# Antibody variants against general secretion pathway protein G

A loop proline, ringed by tyrosine, leucine and tryptophan side chains from the antibody, marks this site on bacterial general secretion pathway protein G. The binder is an Fv whose VH and VL domains also reach the neighbouring loops and strands. Every structure and outcome here is a computed view of the interface, and none is a laboratory measurement.

Target sequence: MAKGDIKAIAAALDMYKLDNFAYPSTQQGLEALVKKPTGNPQPKNWNKDGYLKKLPVDPWGNPYQYLAPGTKGPFDLYSLGADGKEGGSDNDADIGNWDN

Starting design: VH: QVQLVQSGAEVKKPGSSVKVSCKASGGDFSGHNMHWVRQAPGQGLEYLGYIIPWLDVTNYNEKFKGRVTITADKSTSTAYMELSSLRSEDTAVYYCARPSDNRYRPGLYYWGQGTMVTVSS VL: DVVMTQSPLSLPVTLGQPASISCRSSQSLVSSVGNTQLYWFQQRPGQSPRRLIYKLSNRDSGVPDRFSGSGSGTDFTLKISRVEAEDVGVYYCMQTYQLPWTFGQGTKLEIK

Structure prediction before any mutation:
């Protein structure tokens, strides 16, 4: 569930980058995939139909987290897991784009 | 145990270039982004840009675009920052820095010892 | 660019007394999902910066509990409850909300 959402959001981010020559900033956030963002970097060729119809929430009802740049790549995209806090035990470990 | 060891101090003339190295040990070099920051004498910190070593992708502060080049050599676990067309205001200590291994704490955690670059005629 | 403004720039403090350092950003650092992209660093004389606080209020491991961070979307504070001699140095706030990442000018903490 969360892994599928992360894959879909990451694919939409890659389409955004192909069109607009940059990923959304941390400020612009994942909302840039649904609605043309303001601010920098300004999207040069934002797709009028958007990149996602709406932003999913994770299985626990929390928004997916997005940082650009990430710690290990151009962005980090992850779920906070069941406890809603960064980091966790093995049973509540967060799921992110770094996991496949 | 992660250590970032930078190349030694340099004295350069205006108009020349400098290339500072940052060798990483005790961690996963290719798996973490490497950032560069400078500090002019008696002044604050100024961000230069970063490299994503496993993708060989860079981003530069627009203030320095065209003069700064950041590269990485994964085989030696070494990042490089080259600044060209040096001017006296480029006199500064140059740092490499990276996030910790904890992916939830993305700001800069491990810092090199700094490399003093002095630009004078 | 996000401008980060610190005050005071110089902070003389008596040993054992509290210290408070302010940082203000030119725009909110709160992401659309509610986390605040603000960090605090300490730079002791002759040393590289050391991270103290990540994401507004979270202390890194090994940072004494006399350090605490707080704030709102644009106004941030680093507090030291009881200043010790080892706390001498320059303190910087930094934002990671947008590129380029930017720092405050620094606050030099000295023992008077």
């Amino acid at each position: 569930m969360a892994k599928g959402d992360i894959k879909a959001i990451a694919a939409a981010l890659d389409m955004y980058k192909l069109d607009n020559f940059a990923y959304p900033s941390t400020q612009q956030g994942l909302e840039a995939l649904v609605k043309k963002p303001t601010g920098n970097p300004q999207p040069k060729n934002w797709n009028k139909d958007g990149y996602l119809k709406k932003l999913p929430v994770d299985p626990w009802g929390n928004p997916y987290q997005y940082l650009a740049p990430g710690t290990k790549g151009p962005f980090d995209l992850y779920s906070l897991g069941a406890d809603g806090k960064e980091g966790g035990s093995d049973n509540d470990a967060d799921i992110g784009n770094w996991d496949n | 145990q992660v250590q970032l060891v930078q190349s030694g101090a340099e004295v350069k003339k205006p108009g020349s270039s400098v290339k500072v190295s940052c060798k990483a040990s005790g961690g996963d070099f290719s798996g973490h982004n490497m950032h560069w920051v400078r500090q002019a004498p008696g002044q604050g910190l100024e961000y230069l840009g970063y490299i994503i070593p496993w993708l060989d992708v860079t981003n530069y502060n627009e203030k320095f675009k065209g003069r700064v080049t950041i590269t990485a050599d994964k085989s030696t676990s070494t990042a490089y920052m080259e600044l060209s067309s040096l001017r006296s205001e480029d006199t500064a200590v140059y740092y490499c820095a990276r996030p910790s291994d904890n992916r939830y704490r993305p700001g800069l955690y491990y810092w090199g010892q700094g490399t003093m670059v002095t630009v004078s005629s | 660019d996000v401008v980060m403004t610190q005050s005071p720039l110089s902070l003389p403090v008596t040993l054992g007394q509290p210290a408070s350092i302010s940082c203000r950003s030119s725009q909110s650092l709160v992401s659309s999902v509610g986390n605040t992209q603000l960090y605090w660093f300490q730079q002791r004389p002759g040393q590289s910066p050391r991270r103290l606080i990540y994401k507004l209020s979270n202390r890194d491991s090994g940072v004494p509990d006399r350090f605490s961070g707080s704030g709102s979307g644009t106004d941030f504070t680093l507090k030291i409850s009881r200043v010790e001699a080892e706390d001498v140095g320059v303190y910087y706030c930094m934002q990671t909300y947008q590129l380029p990442w930017t720092f405050g000018q620094g606050t030099k903490l000295e023992i008077k």

Numbering runs sequentially along each chain and follows no antibody convention. Each variant is made from, and compared with, the baseline, meaning the best design up to that point.

## 1. VL K55Y

VL K55, in CDR-L2, forms a salt bridge with target E86. With K55Y in place, the binder appears to match the baseline in predicted binding. The tyrosine only grazes target L67 and E86, which suggests that the salt bridge adds little net stability. The mutation is not kept.

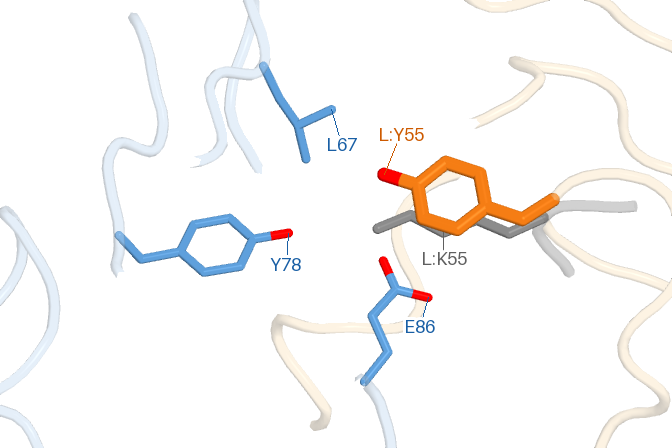
VL K55Y near target L67, Y78 and E86, with the old side chain gray, the new one orange and target residues blue. In every panel, a dashed line is a polar contact in that particular model; the description keeps to bonds found in a majority of the models.

## 2. VH N33S

VH N33, in CDR-H1, hydrogen-bonds to the backbone of target G70 and G73, pairs its own backbone with that of T71, and rests against T71 and K72. When N33S is tried, modelled binding drops sharply. The variant has no reliable pose. Serine can form hydrogen bonds, but it is probably too short to span the loop as the asparagine amide does.

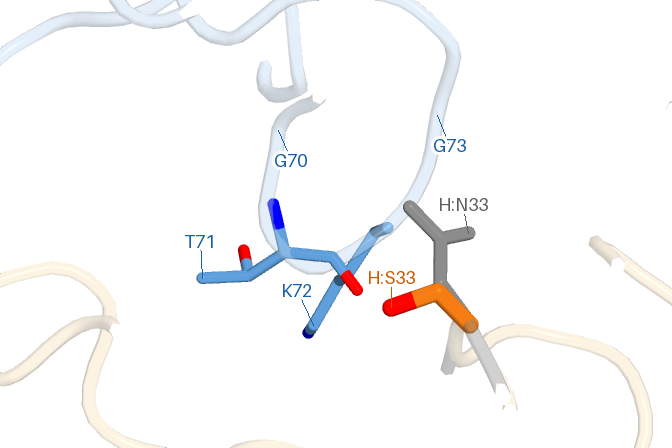
VH N33S laid onto the baseline pose, with target G70, T71, K72 and G73.

## 3. VH N33R

VH N33R puts a long, positively charged side chain where asparagine bonds to the target's G70–G73 loop. For predicted binding, the mutation is highly detrimental. No dependable arrangement of the complex emerges. Arginine has ample hydrogen-bond donors, but its length likely carries them past the backbone groups that asparagine reaches.

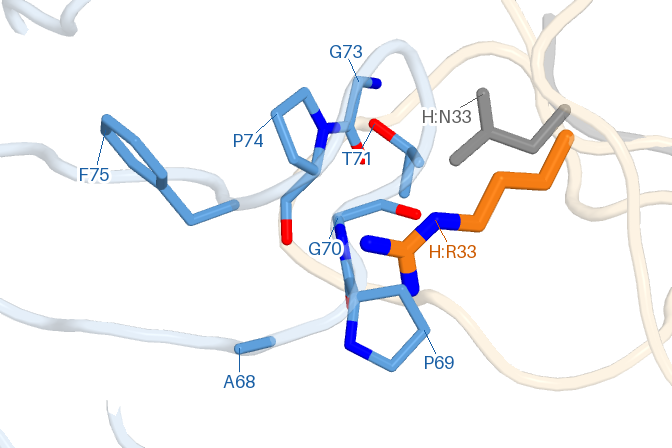
VH N33R superimposed on the baseline pose, with target P69, G70, T71, G73 and P74.

## 4. VH G31W

VH G31, in CDR-H1, makes only glancing contact with target K72. With G31W in place, the binder is predicted to perform about as well as the baseline. Despite its size, the tryptophan merely brushes target T71, K72 and N100. The position seems to lie at the rim, where there is room for bulk but little to grip. Glycine stays.

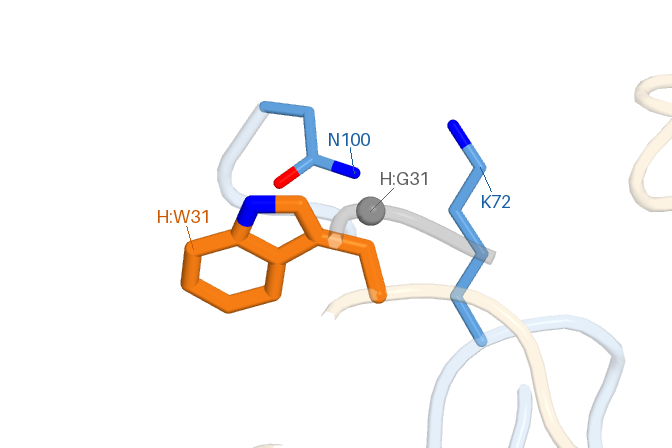
VH G31W beside target K72 and N100.

## 5. VL Q37I

VL Q37, in CDR-L1, lies against target T26. With Q37I, computed binding rises, and this variant becomes the baseline. The isoleucine holds no consistent contact with the target. Elsewhere, VH R103 no longer sits near the like-charged target K72, and VH Y104 loses its contact with target W98. Reduced repulsion may help, but the contacts do not clearly explain the gain.

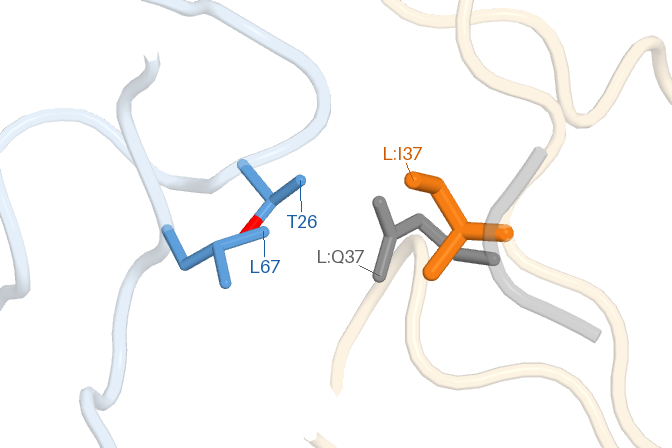
VL Q37I with target T26 and L67.

## 6. VH W54N

VH W54, in CDR-H2, hydrogen-bonds to the backbone of target K72. For modelled binding, W54N is detrimental. The asparagine makes no lasting contact with the target. Both side chains can donate a hydrogen bond, so the likely difference is reach: the large indole places its NH where a short amide cannot.

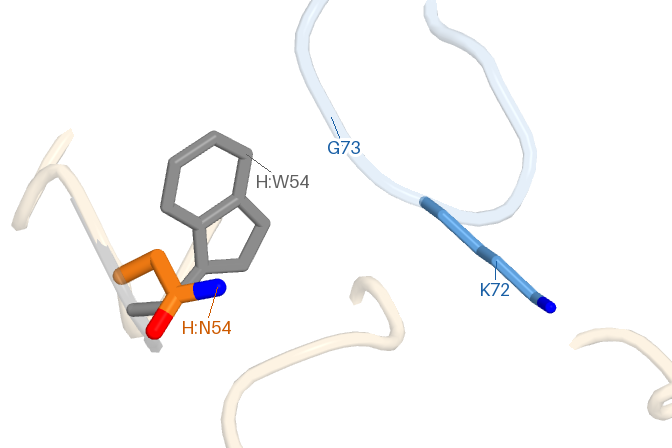
VH W54N next to target K72 and G73.

## 7. VL W101L

VL W101, in CDR-L3, presses against target P69, the proline that marks the site. With W101L in place, the binder is expected to fall far short of the baseline. Its position on the target becomes uncertain. Proline rings sit favorably on aromatic faces, and leucine, although hydrophobic, probably cannot replace that broad, flat surface.

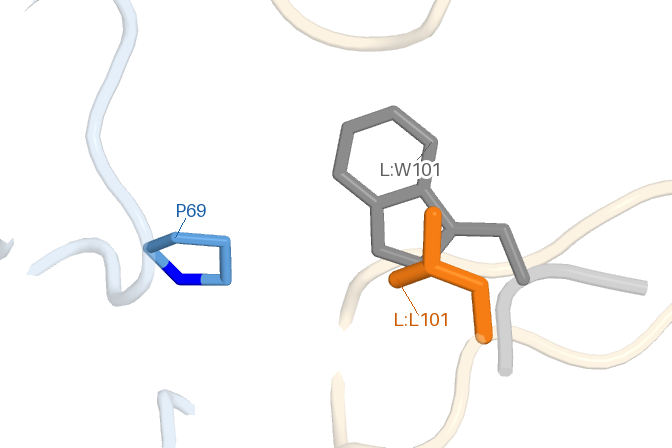
VL W101L and target P69.

## 8. VL V33R

VL V33, in CDR-L1, touches target P63 and Q65. When V33R is tried, predicted binding drops. The arginine forms a salt bridge with target E31, lies along P63, Y64 and Q65, and hydrogen-bonds to the Y64 backbone, while its own backbone bonds to Q65. VL S32 gains a hydrogen bond to target E31 and VH Y104 regains target W98, but VL Q27 loses a hydrogen bond to target Q27.

These richer contacts do not account for the decline. Possibly the cost of desolvating and immobilizing arginine exceeds what they return.

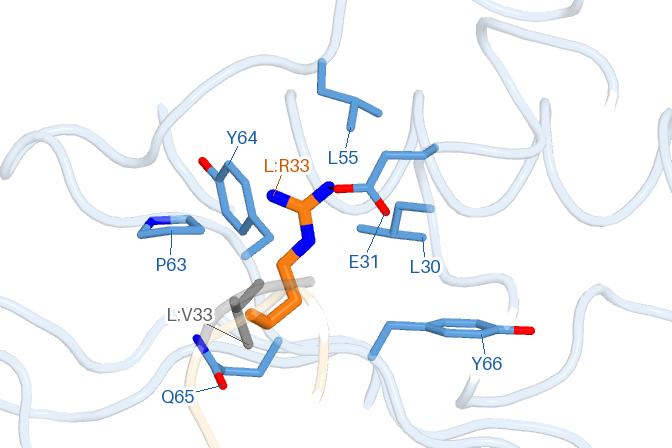
VL V33R among target E31, P63, Y64 and Q65.

## 9. VH N33K

VH N33K replaces the amide that bonds to the backbone of target G70 and G73 with a flexible chain ending in a charged amine. For computed binding, the mutation is severely detrimental. No trustworthy pose results. Like arginine, lysine is probably too long, and its charge would be costly to bury against the loop.

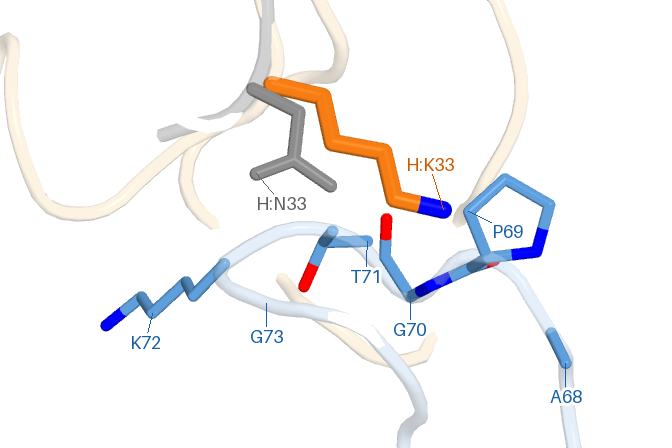
VH N33K placed on the baseline pose, with target A68 through G73.

## 10. VL K55W

In the current baseline, VL K55 hydrogen-bonds to target Y78 as well as pairing with E86. With K55W in place, the binder appears to equal the baseline in modelled binding. The tryptophan leans on target L67, while target E86 gains a salt bridge from VH R105 and a hydrogen bond from VL Y54. These may offset the loss, although the tyrosine variant also suggests that the lysine is simply dispensable. The mutation is not carried forward.

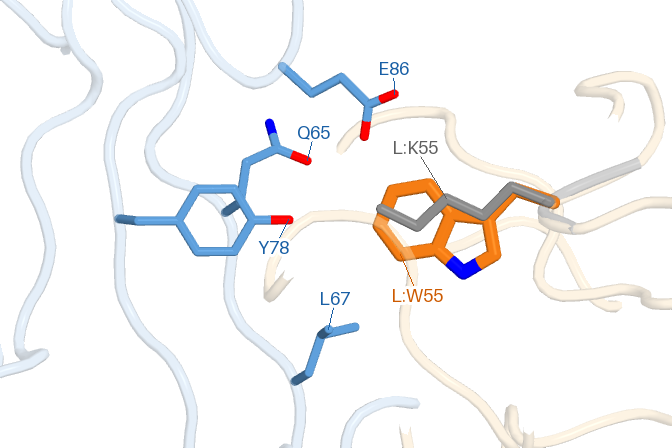
VL K55W with target Q65, L67, Y78 and E86.

## 11. VH N33R

VH N33R is now made alongside VL I37, in a baseline where the asparagine retains its bonds to target G70, T71 and G73. Predicted binding again drops steeply, and the complex has no well-defined pose. The VL mutation apparently does nothing to make room for arginine at this loop.

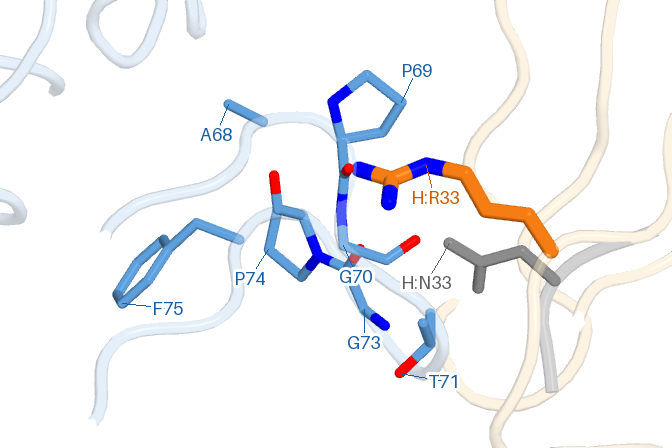
VH N33R overlaid on the baseline pose, with target P69, G70, T71, G73 and P74.

## 12. VH Y50T

VH Y50, in CDR-H2, joins VL L99 and VL W101 around target P69. For predicted binding, Y50T is strongly detrimental. The variant cannot be placed on the target with confidence. The small threonine likely leaves one side of the proline uncovered, which would agree with the result of removing the aromatic ring at VL 101.

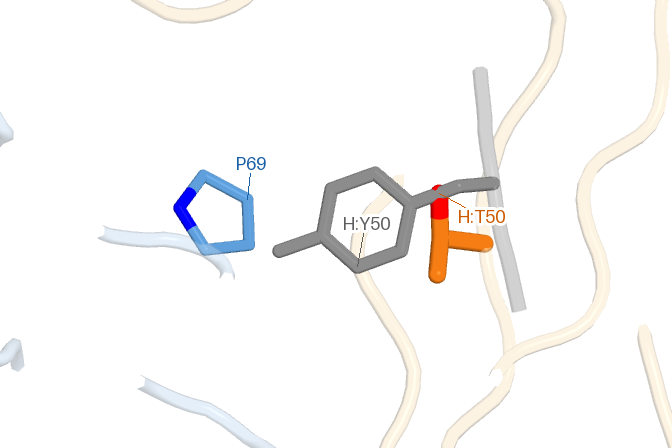
VH Y50T and target P69.

## 13. VL Y97I

VL Y97, in CDR-L3, rests on target Q27, and their backbones share a hydrogen bond. With Y97I in place, the binder is predicted to outbind the baseline, and the mutation is carried forward with VL I37. The isoleucine preserves both interactions and also reaches target T26. The VL S28 backbone gains a hydrogen bond to target Q27, while VL K55 loses its bond to target Y78. A compact, branched side chain may let this target loop settle more closely against VL.

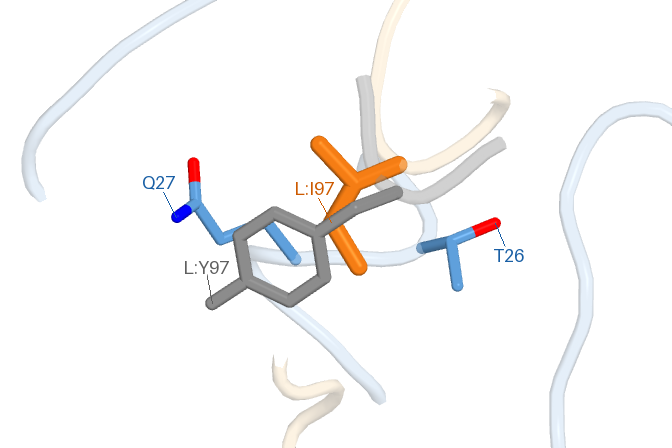
VL Y97I beside target T26 and Q27.

## 14. VH N33K

VH N33K is repeated in the baseline carrying VL I37 and I97, where the asparagine still engages the backbone of target G70, T71 and G73. Modelled binding falls heavily, and once more no reliable pose is found. Added contact at target T26 and Q27 seems unable to compensate for a poor fit at this separate loop.

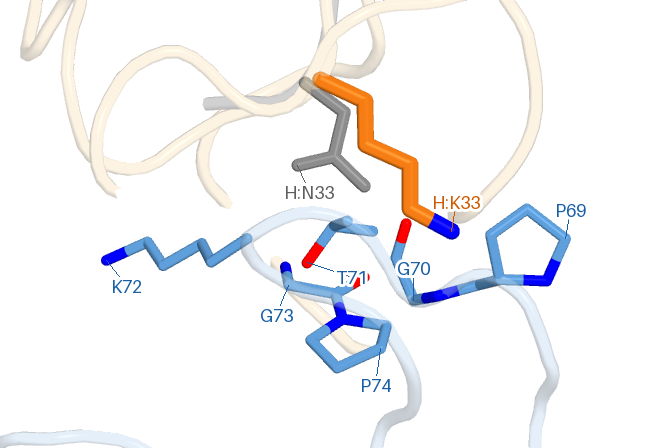
VH N33K laid onto the baseline pose, with target P69 through P74.

## 15. VH N33E

VH N33E introduces a negative charge where the neutral amide meets the target's G70–G73 backbone. For computed binding, the mutation is highly detrimental. The glutamate touches target P69 but makes none of the asparagine's hydrogen bonds. VH W54 also loses its bond to the target K72 backbone, while VH Y104 picks up target N91. A carboxylate cannot donate hydrogen bonds to backbone carbonyls, which probably loosens the hold on the whole loop.

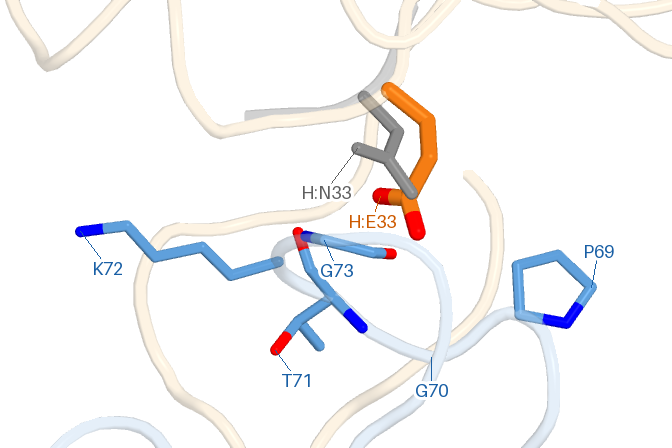
VH N33E with target P69 through G73.

## 16. VL I37Y

VL I37 only skims target T26. When I37Y is tried, predicted binding rises, and the variant becomes the baseline. The tyrosine sits against T26, restoring a contact that the original glutamine made. Since isoleucine and tyrosine both improve on glutamine, the position may prefer more nonpolar surface, with the ring adding the reach that isoleucine lacks.

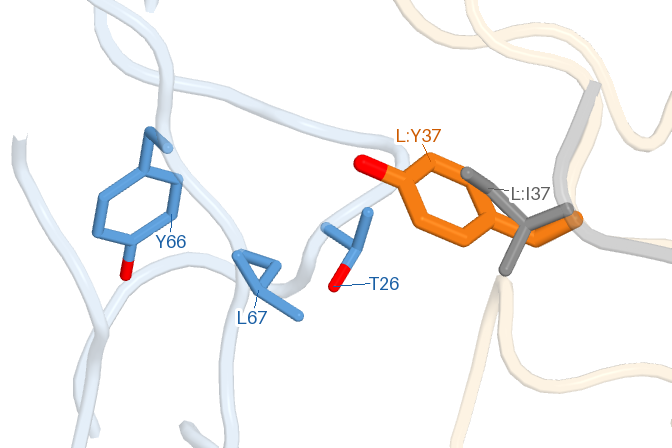
VL I37Y near target T26, Y66 and L67.

## The final design and what the target favors

Variant 16 is the best design overall. It differs from the start by VL Q37Y and VL Y97I, and its predicted binding is far better.

Final design: VH: QVQLVQSGAEVKKPGSSVKVSCKASGGDFSGHNMHWVRQAPGQGLEYLGYIIPWLDVTNYNEKFKGRVTITADKSTSTAYMELSSLRSEDTAVYYCARPSDNRYRPGLYYWGQGTMVTVSS VL: DVVMTQSPLSLPVTLGQPASISCRSSQSLVSSVGNTYLYWFQQRPGQSPRRLIYKLSNRDSGVPDRFSGSGSGTDFTLKISRVEAEDVGVYYCMQTIQLPWTFGQGTKLEIK

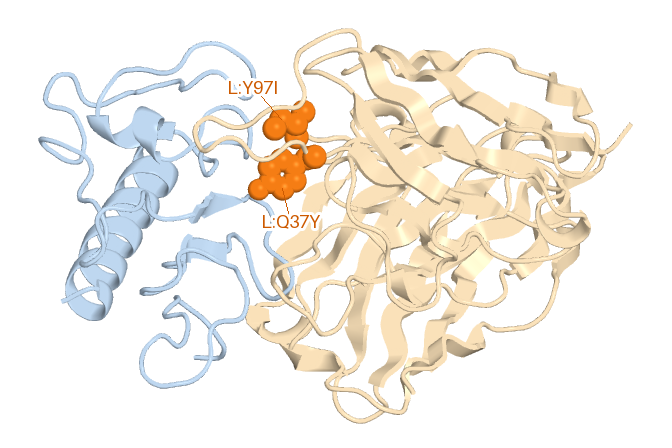
The whole final complex, with the target pale blue, the binder pale orange and the side chains of VL Y37 and I97 as orange spheres.

The predictions favor a binder anchored on the target loop from P69 to P74. Aromatic rings at VH 50 and VL 101 enclose the proline, a short neutral amide at VH 33 hydrogen-bonds to the loop backbone, and tryptophan at VH 54 reaches the backbone of target K72. Around target T26 and Q27, they favor tyrosine at VL 37 and a compact, hydrophobic isoleucine at VL 97. VH 31 and VL 55 accept the aromatic residues tried there without clear benefit.

The predictions weigh most heavily against serine or a charged side chain at VH 33, and against trading either ring around target P69 for a smaller, nonaromatic residue. They also disfavor shortening VH 54 to asparagine and replacing the small valine at VL 33 with arginine, even though that arginine adds contacts.